A phenylalanine near the C-terminal end of the target, a MarR family winged helix-turn-helix transcriptional regulator from an unclassified Streptomyces, marked one end of a largely helical binding site. A 67-residue, two-helix minibinder was varied against this site. All structures and binding outcomes were computer predictions, and none was measured.

Target sequence: MVGPLYRRALRKVEQGEAVEGASVGVRSVLDLLRRKGDLTVPQLSRIQALSRQFVQRMVNDAVAHGWVETLPNPAHQRSSLIRITDEGRTLIATVLDREHTLNREVGGDLTDAEVRGCVRVLTEMLRTFDHVDVDD

Starting binder: SSSDARLLPMFLIMYSILQVLEVRVEEDLERARRRGSSPEEIERLEELLAEIQSLMAEVRRLIAAAQ

Predicted starting complex, target first:
């Protein structure tokens, strides 16, 4: 159970970062913009439950790569609308296609008990990080 | 902080595992709905999916804090 899932998860992380060059945070922004259209940084922050500072960094990175652009916001002159570009659409479509294929391959081999066991283990790992003072 | 940055690869792996689980449970739920499974079974799958998605949101926050 753990061996195949671990190896595929590790390969997915290594390949995604090395090949596409887009972090998890940037990919999440692109996917939201693809699905919901133009959004501001505050809207992206609220939808994802992430800080505005983090989301702004992801948007800046995406702008630098040409995956999104900023537009004037007629509703609020001080906040820009963020729009996904054609290059950004191609990138996120490619990433999501590849990830979905890999996820189906690994997940298809798991039993129902293994799925529930994985959820329990990940829950306990996250509880442990809260107690280990990771943020300090 | 710098300790959070050292854990970033682990958080990314946890997120990837959660994505595998999400796809699997979404497919189980879709299959259960097609087959007309009991409302109780559908609810259990919906609750499991919601739990996975909640863990994914938490891991995203950890990734953000680590960068």
């Amino acid at each position: 159970m753990v061996g195949p899932l671990y190896r595929r998860a590790l390969r997915k992380v290594e390949q995604g970062e090395a090949v596409e060059g887009a972090s998890v945070g940037v990919r999440s922004v692109l996917d939201l913009l693809r699905r919901k259209g133009d959004l501001t940084v505050p809207q992206l922050s609220r939808i994802q439950a992430l800080s505005r500072q983090f989301v702004q960094r992801m948007v800046n990175d995406a702008v630098a790569h040409g995956w999104v652009e900023t537009l004037p916001n007629p509703a609020h002159q001080r906040s820009s609308l963020i729009r996904i570009t054609d290059e950004g659409r191609t990138l996120i479509a490619t990433v999501l296609d590849r990830e979905h294929t890999l996820n189906r391959e690994v997940g298809g081999d798991l039993t129902d008990a293994e799925v529930r066991g994985c959820v329990r283990v990940l829950t306990e790992m996250l509880r442990t990080f809260d107690h280990v003072d990771v943020d300090d | 902080s710098s300790s959070d940055a050292r854990l970033l690869p682990m958080f990314l792996i946890m997120y990837s595992i959660l994505q595998v689980l999400e796809v699997r449970v979404e497919e189980d739920l879709e299959r259960a709905r097609r087959r007309g499974s009991s409302p109780e079974e559908i609810e259990r799958l919906e609750e499991l999916l919601a739990e996975i998605q909640s863990l994914m949101a938490e891991v995203r926050r950890l990734i953000a804090a680590a960068q």

Initially, binder Leu7, Met10 and Phe11 gathered around that phenylalanine, Phe129. Both binder helices covered the target's nonpolar stretch from Val115 to Leu126, and the binder's C terminus reached target Phe54. Each variant was built from, and compared with, the best design so far, called the incumbent.

## Variant 1

With p.Ser16Phe/p.Glu27Gln, computed binding went down. In the first helix, Phe16 exchanged serine's contact with target Ala9 for Lys12, Val13 and Leu102. Gln27 hydrogen-bonded to target His100 but gave up glutamate's salt bridge to Arg104. Losing that charge pair may have outweighed the added packing, although the mutations were not separated. The starting design remained the incumbent.

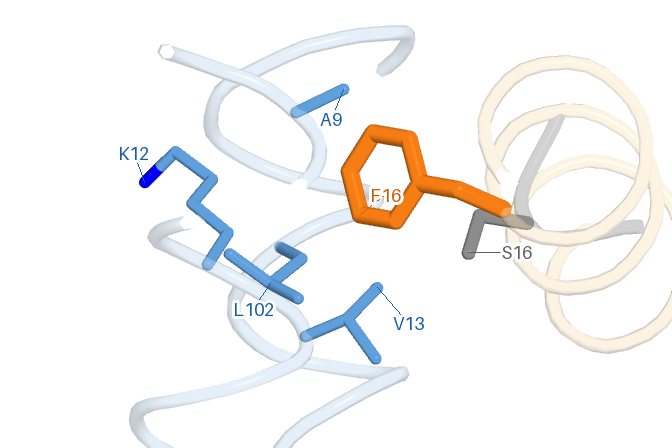
Binder p.Ser16Phe beside target Ala9, Lys12, Val13 and Leu102, with the old side chain gray, the new one orange and target residues blue. These views use one predicted model apiece and draw its polar contacts as dashes; the description keeps to bonds found in a majority of the models.

## Variant 2

The pair p.Glu58Lys/p.Ala66Val was predicted to be helpful and became the incumbent. In the second helix, Glu58 had rested on target Leu126 with its negative charge near Asp130. Lysine turned that likely repulsion into a salt bridge. Position 66 had no lasting contact with the target as either residue, so the charge reversal was the more plausible cause.

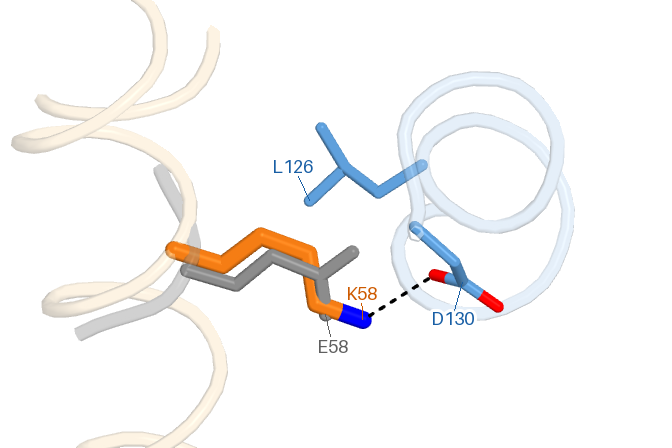
Binder p.Glu58Lys with target Leu126 and Asp130.

## Variant 3

Computed binding fell with p.Met14Ala/p.Arg24His/p.Arg61Leu, and the set was discarded. Met14 had lain against target Leu122, Met125 and Leu126, whereas alanine only grazed Leu122. His24 kept arginine's hydrogen bond to the target's Leu110 backbone but lost the bond to Gly107 and the salt bridge to Asp112. Leu61 left target Ala49 and Leu50 for Val134. Hollowing out the nonpolar interface at position 14 was one likely cost.

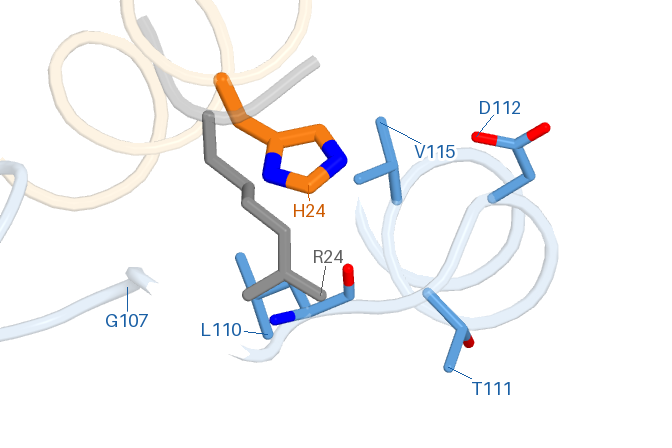
Binder p.Arg24His with target Gly107, Leu110, Asp112 and Val115.

## Variant 4

The combination p.Leu21Phe/p.Ile52Tyr/p.Leu55Lys was predicted to be very harmful and was rejected. Leu21 had contacted target Val115 and Cys118, Ile52 had met Val119, and Leu55 had met Thr123 and Leu126. The variant could not be placed reliably on the target, so its contacts were unknown. Bulky rings and a charge may have been too much for this close-fitting, mostly nonpolar surface.

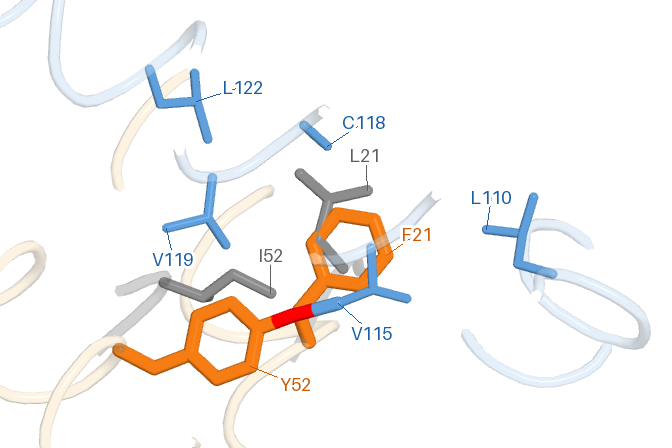
Binder p.Leu21Phe and p.Ile52Tyr with target Val115, Cys118, Val119 and Leu122.

## Variant 5

Introducing p.Leu12Val/p.Leu55Phe lowered computed binding, and neither mutation was kept. Leu12 had brushed target Val24, while valine settled against target Val13. Phe55 touched the same target residues as leucine, Thr123 and Leu126. These contacts offered no clear explanation for the decline.

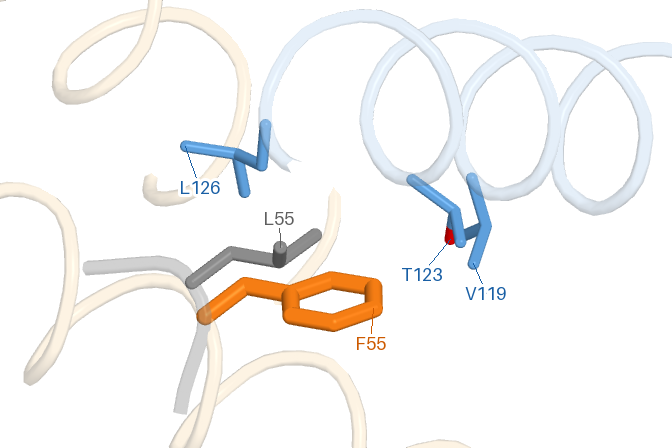
Binder p.Leu55Phe with target Val119, Thr123 and Leu126.

## Variant 6

For p.Phe11His/p.Glu51Asp/p.Leu55Thr, the predicted effect was harmful, so the incumbent stood. His11 abandoned the ring's contact with target Phe129 and hydrogen-bonded to Asp130, while binder Lys58 lost its salt bridge to that aspartate. The shorter Asp51 no longer reached target Val119, and Thr55 only skimmed Thr123 and Leu126. The new hydrogen bond apparently could not repay these losses.

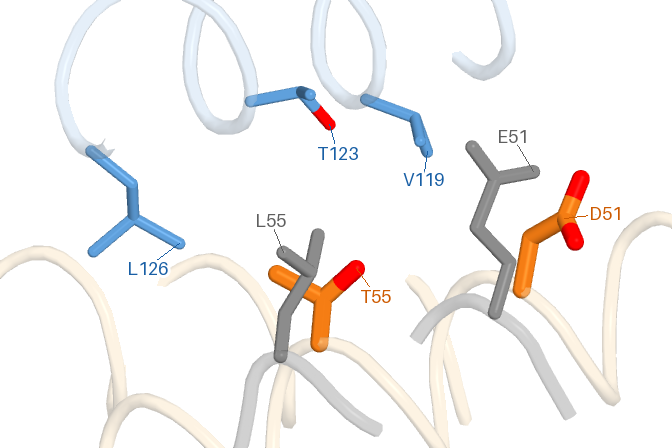
Binder p.Leu55Thr and p.Glu51Asp with target Val119, Thr123 and Leu126.

## Variant 7

The mutations p.Arg24Met/p.Arg60Tyr were predicted to be harmless but brought no gain and were not adopted. Met24 lay against target Gly107 and Gly108, without arginine's backbone hydrogen bonds or its salt bridge to Asp112. Arg60 had made only glancing contact with target Ser28 and Leu50. Tyrosine engaged both, along with target Val24 and Gly25, and hydrogen-bonded to Gln48. A gain at position 60 may have offset a loss at 24, or both changes may have mattered little.

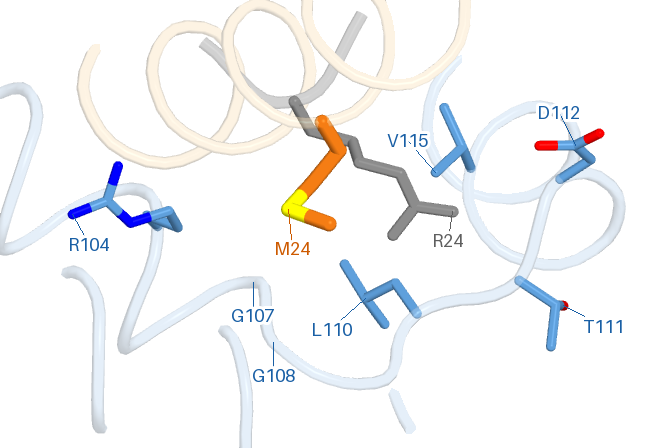
Binder p.Arg24Met with target Gly107, Gly108, Leu110 and Asp112.

## Variant 8

Computed binding went down with p.Val23Ile/p.Glu27Pro/p.Lys58Arg, which was set aside. Ile23 retained valine's contacts with target His100 and Asn103 but not Arg104. Pro27 lost the salt bridge to target Arg104 and, lacking a backbone NH, may have disturbed the first helix. Arg58 still paired with target Asp130, so suspicion fell mainly on the changes around Arg104.

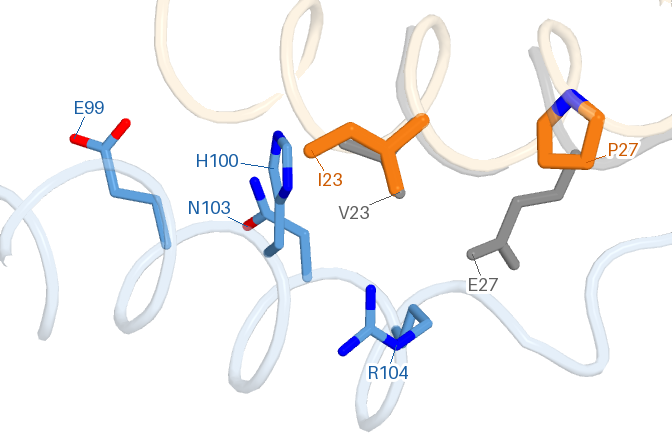
Binder p.Val23Ile and p.Glu27Pro with target His100, Asn103 and Arg104.

## Variant 9

With p.Ile13Ala/p.Arg60Met, computed binding went up, giving a new incumbent. Ala13 kept isoleucine's contact with target Tyr6 but not Leu10. Met60 replaced arginine's marginal contacts with packing against target Val24 and Leu50, and binder Leu12 also closed on Val24. A flexible, uncharged chain plausibly suited this nonpolar patch, although the smaller residue at 13 could have contributed.

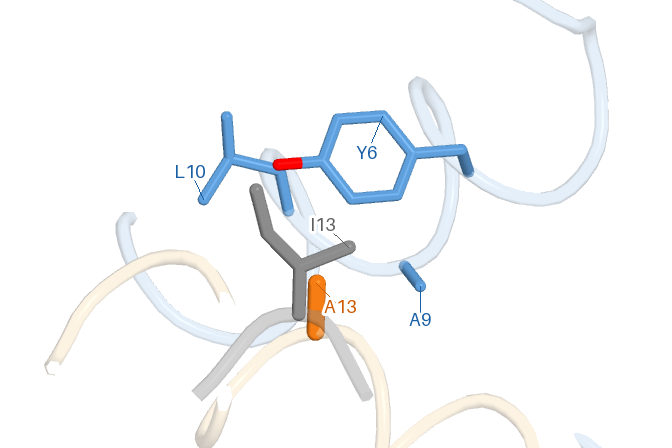
Binder p.Ile13Ala with target Tyr6, Ala9 and Leu10.

## Variant 10

The set p.Ser16Lys/p.Ile42Val/p.Gln67Trp was predicted to be helpful and was carried forward. Lys16 gave up serine's contact with target Ala9, and position 42 stayed clear of the target. At the binder's C terminus, Trp67 preserved glutamine's contact with target Phe54 and its backbone hydrogen bond to Arg57, while also reaching target Ser23 and Met58. The broad indole ring was the likeliest source of the gain, though it was not tested alone.

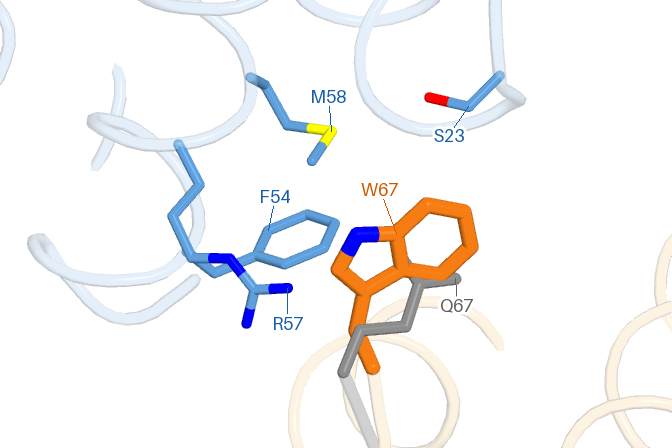
Binder p.Gln67Trp with target Ser23, Phe54, Arg57 and Met58.

## Variant 11

Computed binding declined with p.Met60Leu/p.Leu62Phe, and the incumbent was retained. Leu60 still met target Leu50 but, unlike methionine, missed Val24. Phe62 added target Leu126 to leucine's partners, Phe129 and Val132. Meanwhile, binder Lys58 lost its hydrogen bond to the Leu126 backbone, and binder Ile63 left target Val24. The shorter reach at 60 or the extra bulk at 62 may have unsettled the second helix.

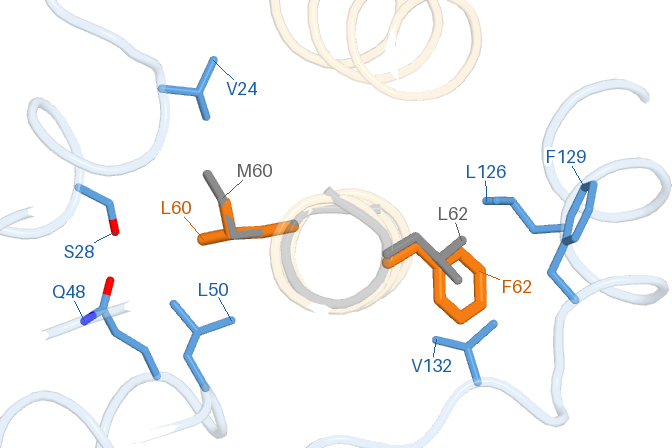
Binder p.Leu62Phe and p.Met60Leu with target Val24, Leu50, Leu126, Phe129 and Val132.

## Variant 12

After p.Val23Thr/p.Leu48Tyr, computed binding was essentially unchanged, as was the incumbent. Threonine, similar to valine in shape, kept the contacts with target His100, Asn103 and Arg104. Tyr48 maintained leucine's contact with target Val119 and added Arg116, while binder Glu51 lost Val119. Both positions seemed to tolerate a hydroxyl group near these polar neighbors.

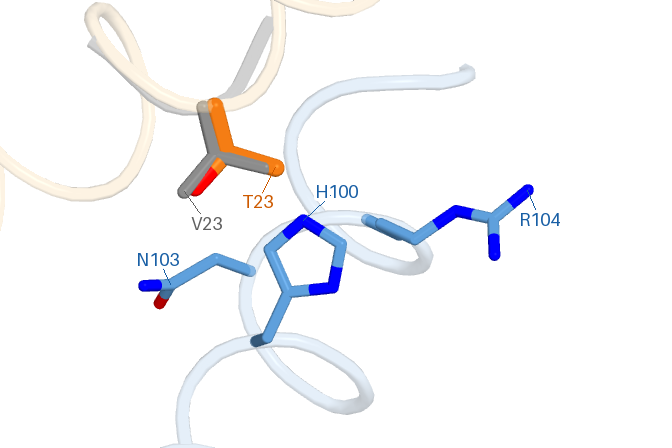
Binder p.Val23Thr with target His100, Asn103 and Arg104.

## Variant 13

The pair p.Lys58Glu/p.Met60Glu sent computed binding sharply down and was rejected. Glu58 forfeited lysine's contacts with target Leu126 and replaced the salt bridge to Asp130 with opposing negative charges. Glu60 lost methionine's hold on target Val24 and Leu50. Binder Leu62, Ile63 and Trp67 also shed contacts, suggesting that the acidic residues loosened this whole end of the binder.

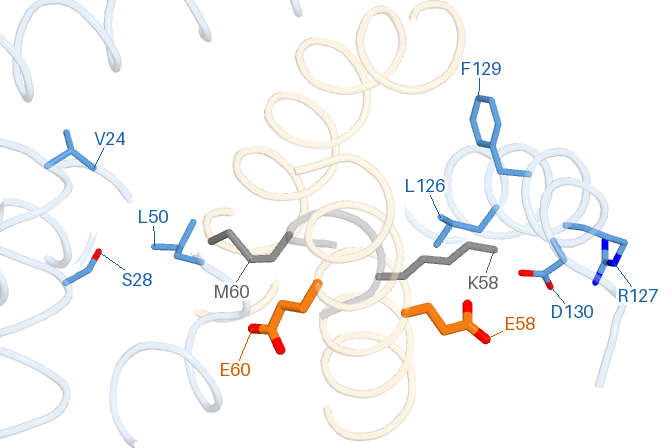
Binder p.Lys58Glu and p.Met60Glu with target Val24, Leu50, Leu126 and Asp130.

## Variant 14

A strongly harmful effect was predicted for p.Leu55Phe/p.Leu62Glu, which was not kept. Phe55 pressed against target Val119, Thr123 and Leu126, which leucine only grazed in this incumbent. Glu62 lost target Val132 and scarcely reached Phe129, and binder Lys58 and Ile63 lost contacts too. A carboxylate on this nonpolar patch was probably costly, although Phe55 had also accompanied a decline in variant 5.

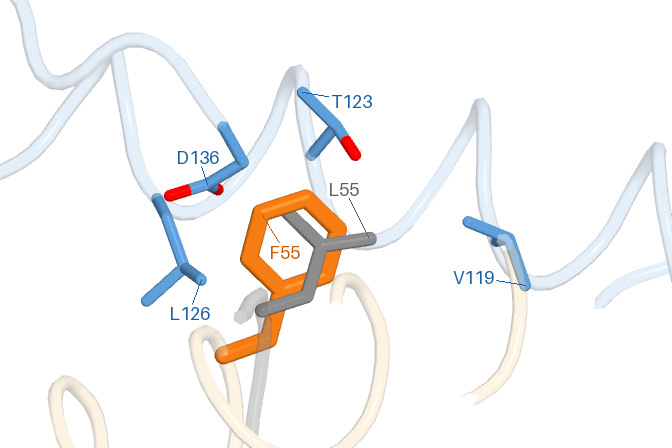
Binder p.Leu55Phe with target Val119, Thr123 and Leu126.

## Variant 15

With p.Glu51Leu/p.Ala64Ile, computed binding dropped steeply, and the incumbent stayed. Leu51 touched target Val119 just as glutamate had. Ala64 had sat against target Phe54, but isoleucine did not engage the target. Binder Trp67 also came away from target Ser23 and Phe54, and Ile63 from Val24. The larger, branched side chain probably did not fit and displaced the binder's C-terminal end.

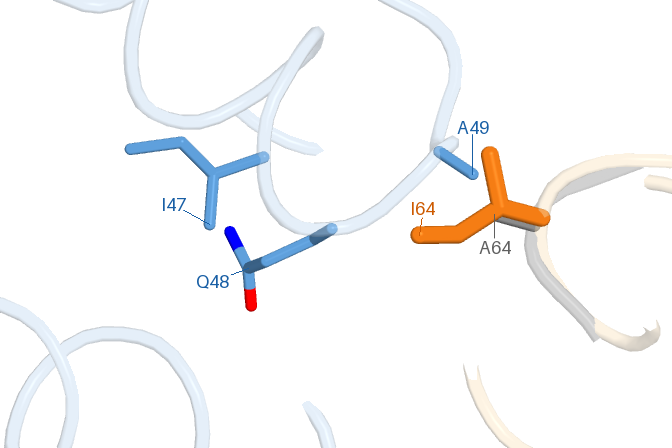
Binder p.Ala64Ile with target Ile47, Gln48 and Ala49, the old binder being laid onto the new pose.

## Variant 16

The mutations p.Tyr15Phe/p.Leu62Glu were predicted to be very harmful and were discarded. Phe15 made fuller contact with target Val24 than tyrosine had. Glu62 again lost target Val132 and most of its contact with Phe129, while binder Lys58 lost its bond to the Leu126 backbone and Ile63 left target Val24. The same pattern in variant 14 pointed to the shared glutamate as the main cause.

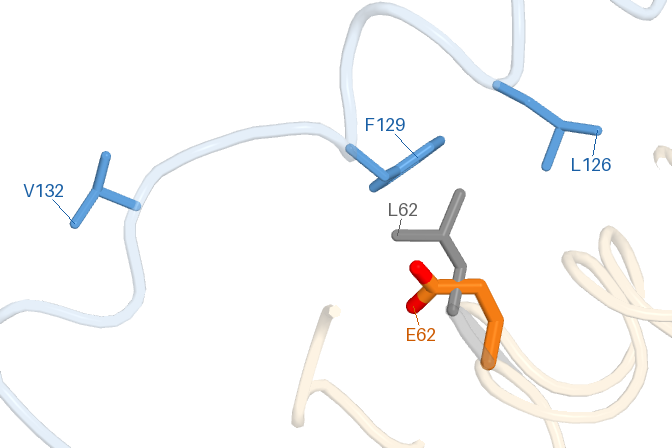
Binder p.Leu62Glu with target Leu126, Phe129 and Val132.

## Final design and target preferences

The best design was variant 10, which carried p.Ile13Ala/p.Ser16Lys/p.Ile42Val/p.Glu58Lys/p.Arg60Met/p.Ala66Val/p.Gln67Trp. Its computed binding was far above that of the starting design, and its interface was predicted with confidence.

Final binder: SSSDARLLPMFLAMYKILQVLEVRVEEDLERARRRGSSPEEVERLEELLAEIQSLMAKVMRLIAAVW

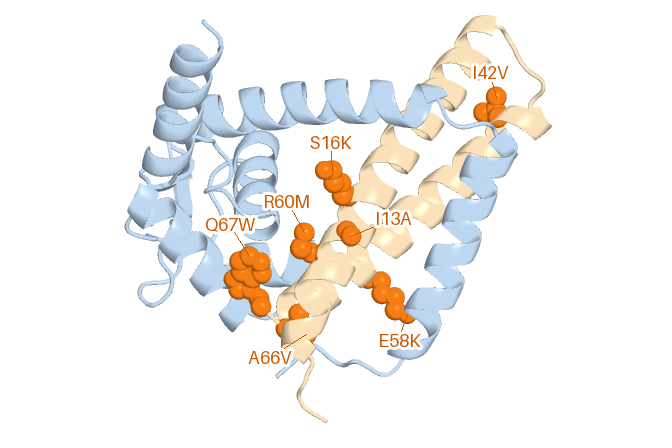
The final complex, with the target pale blue, the binder pale orange and side chains that differ from the start shown as orange spheres.

The predictions favored a continuous nonpolar face against the target stretch from Val115 to Phe129, supplied by binder Leu7, Met10, Phe11, Met14, Ile17, Leu18, Leu21, Ile52 and Val59. Every variant that replaced Leu55 fared worse, though it never changed alone. At the edges, the predictions favored complementary charges, with binder Lys58 facing target Asp130 and binder Glu27 facing target Arg104. Binder Arg24 paired with target Asp112, but its necessity was uncertain.

Near the binder's C terminus, the preferred pattern was a long, uncharged residue at 60 for target Val24 and Leu50, leucine at 62 for Phe129 and Val132, a small residue at 64, and tryptophan at 67 for Phe54 and Met58. Binder positions 23 and 48 appeared tolerant of mild polarity. Because mutations came in groups, these assignments remained inferences. The predictions argued against acidic residues at 58, 60 and 62, bulk at 64, proline at 27, and shrinking, enlarging or charging the central nonpolar side chains.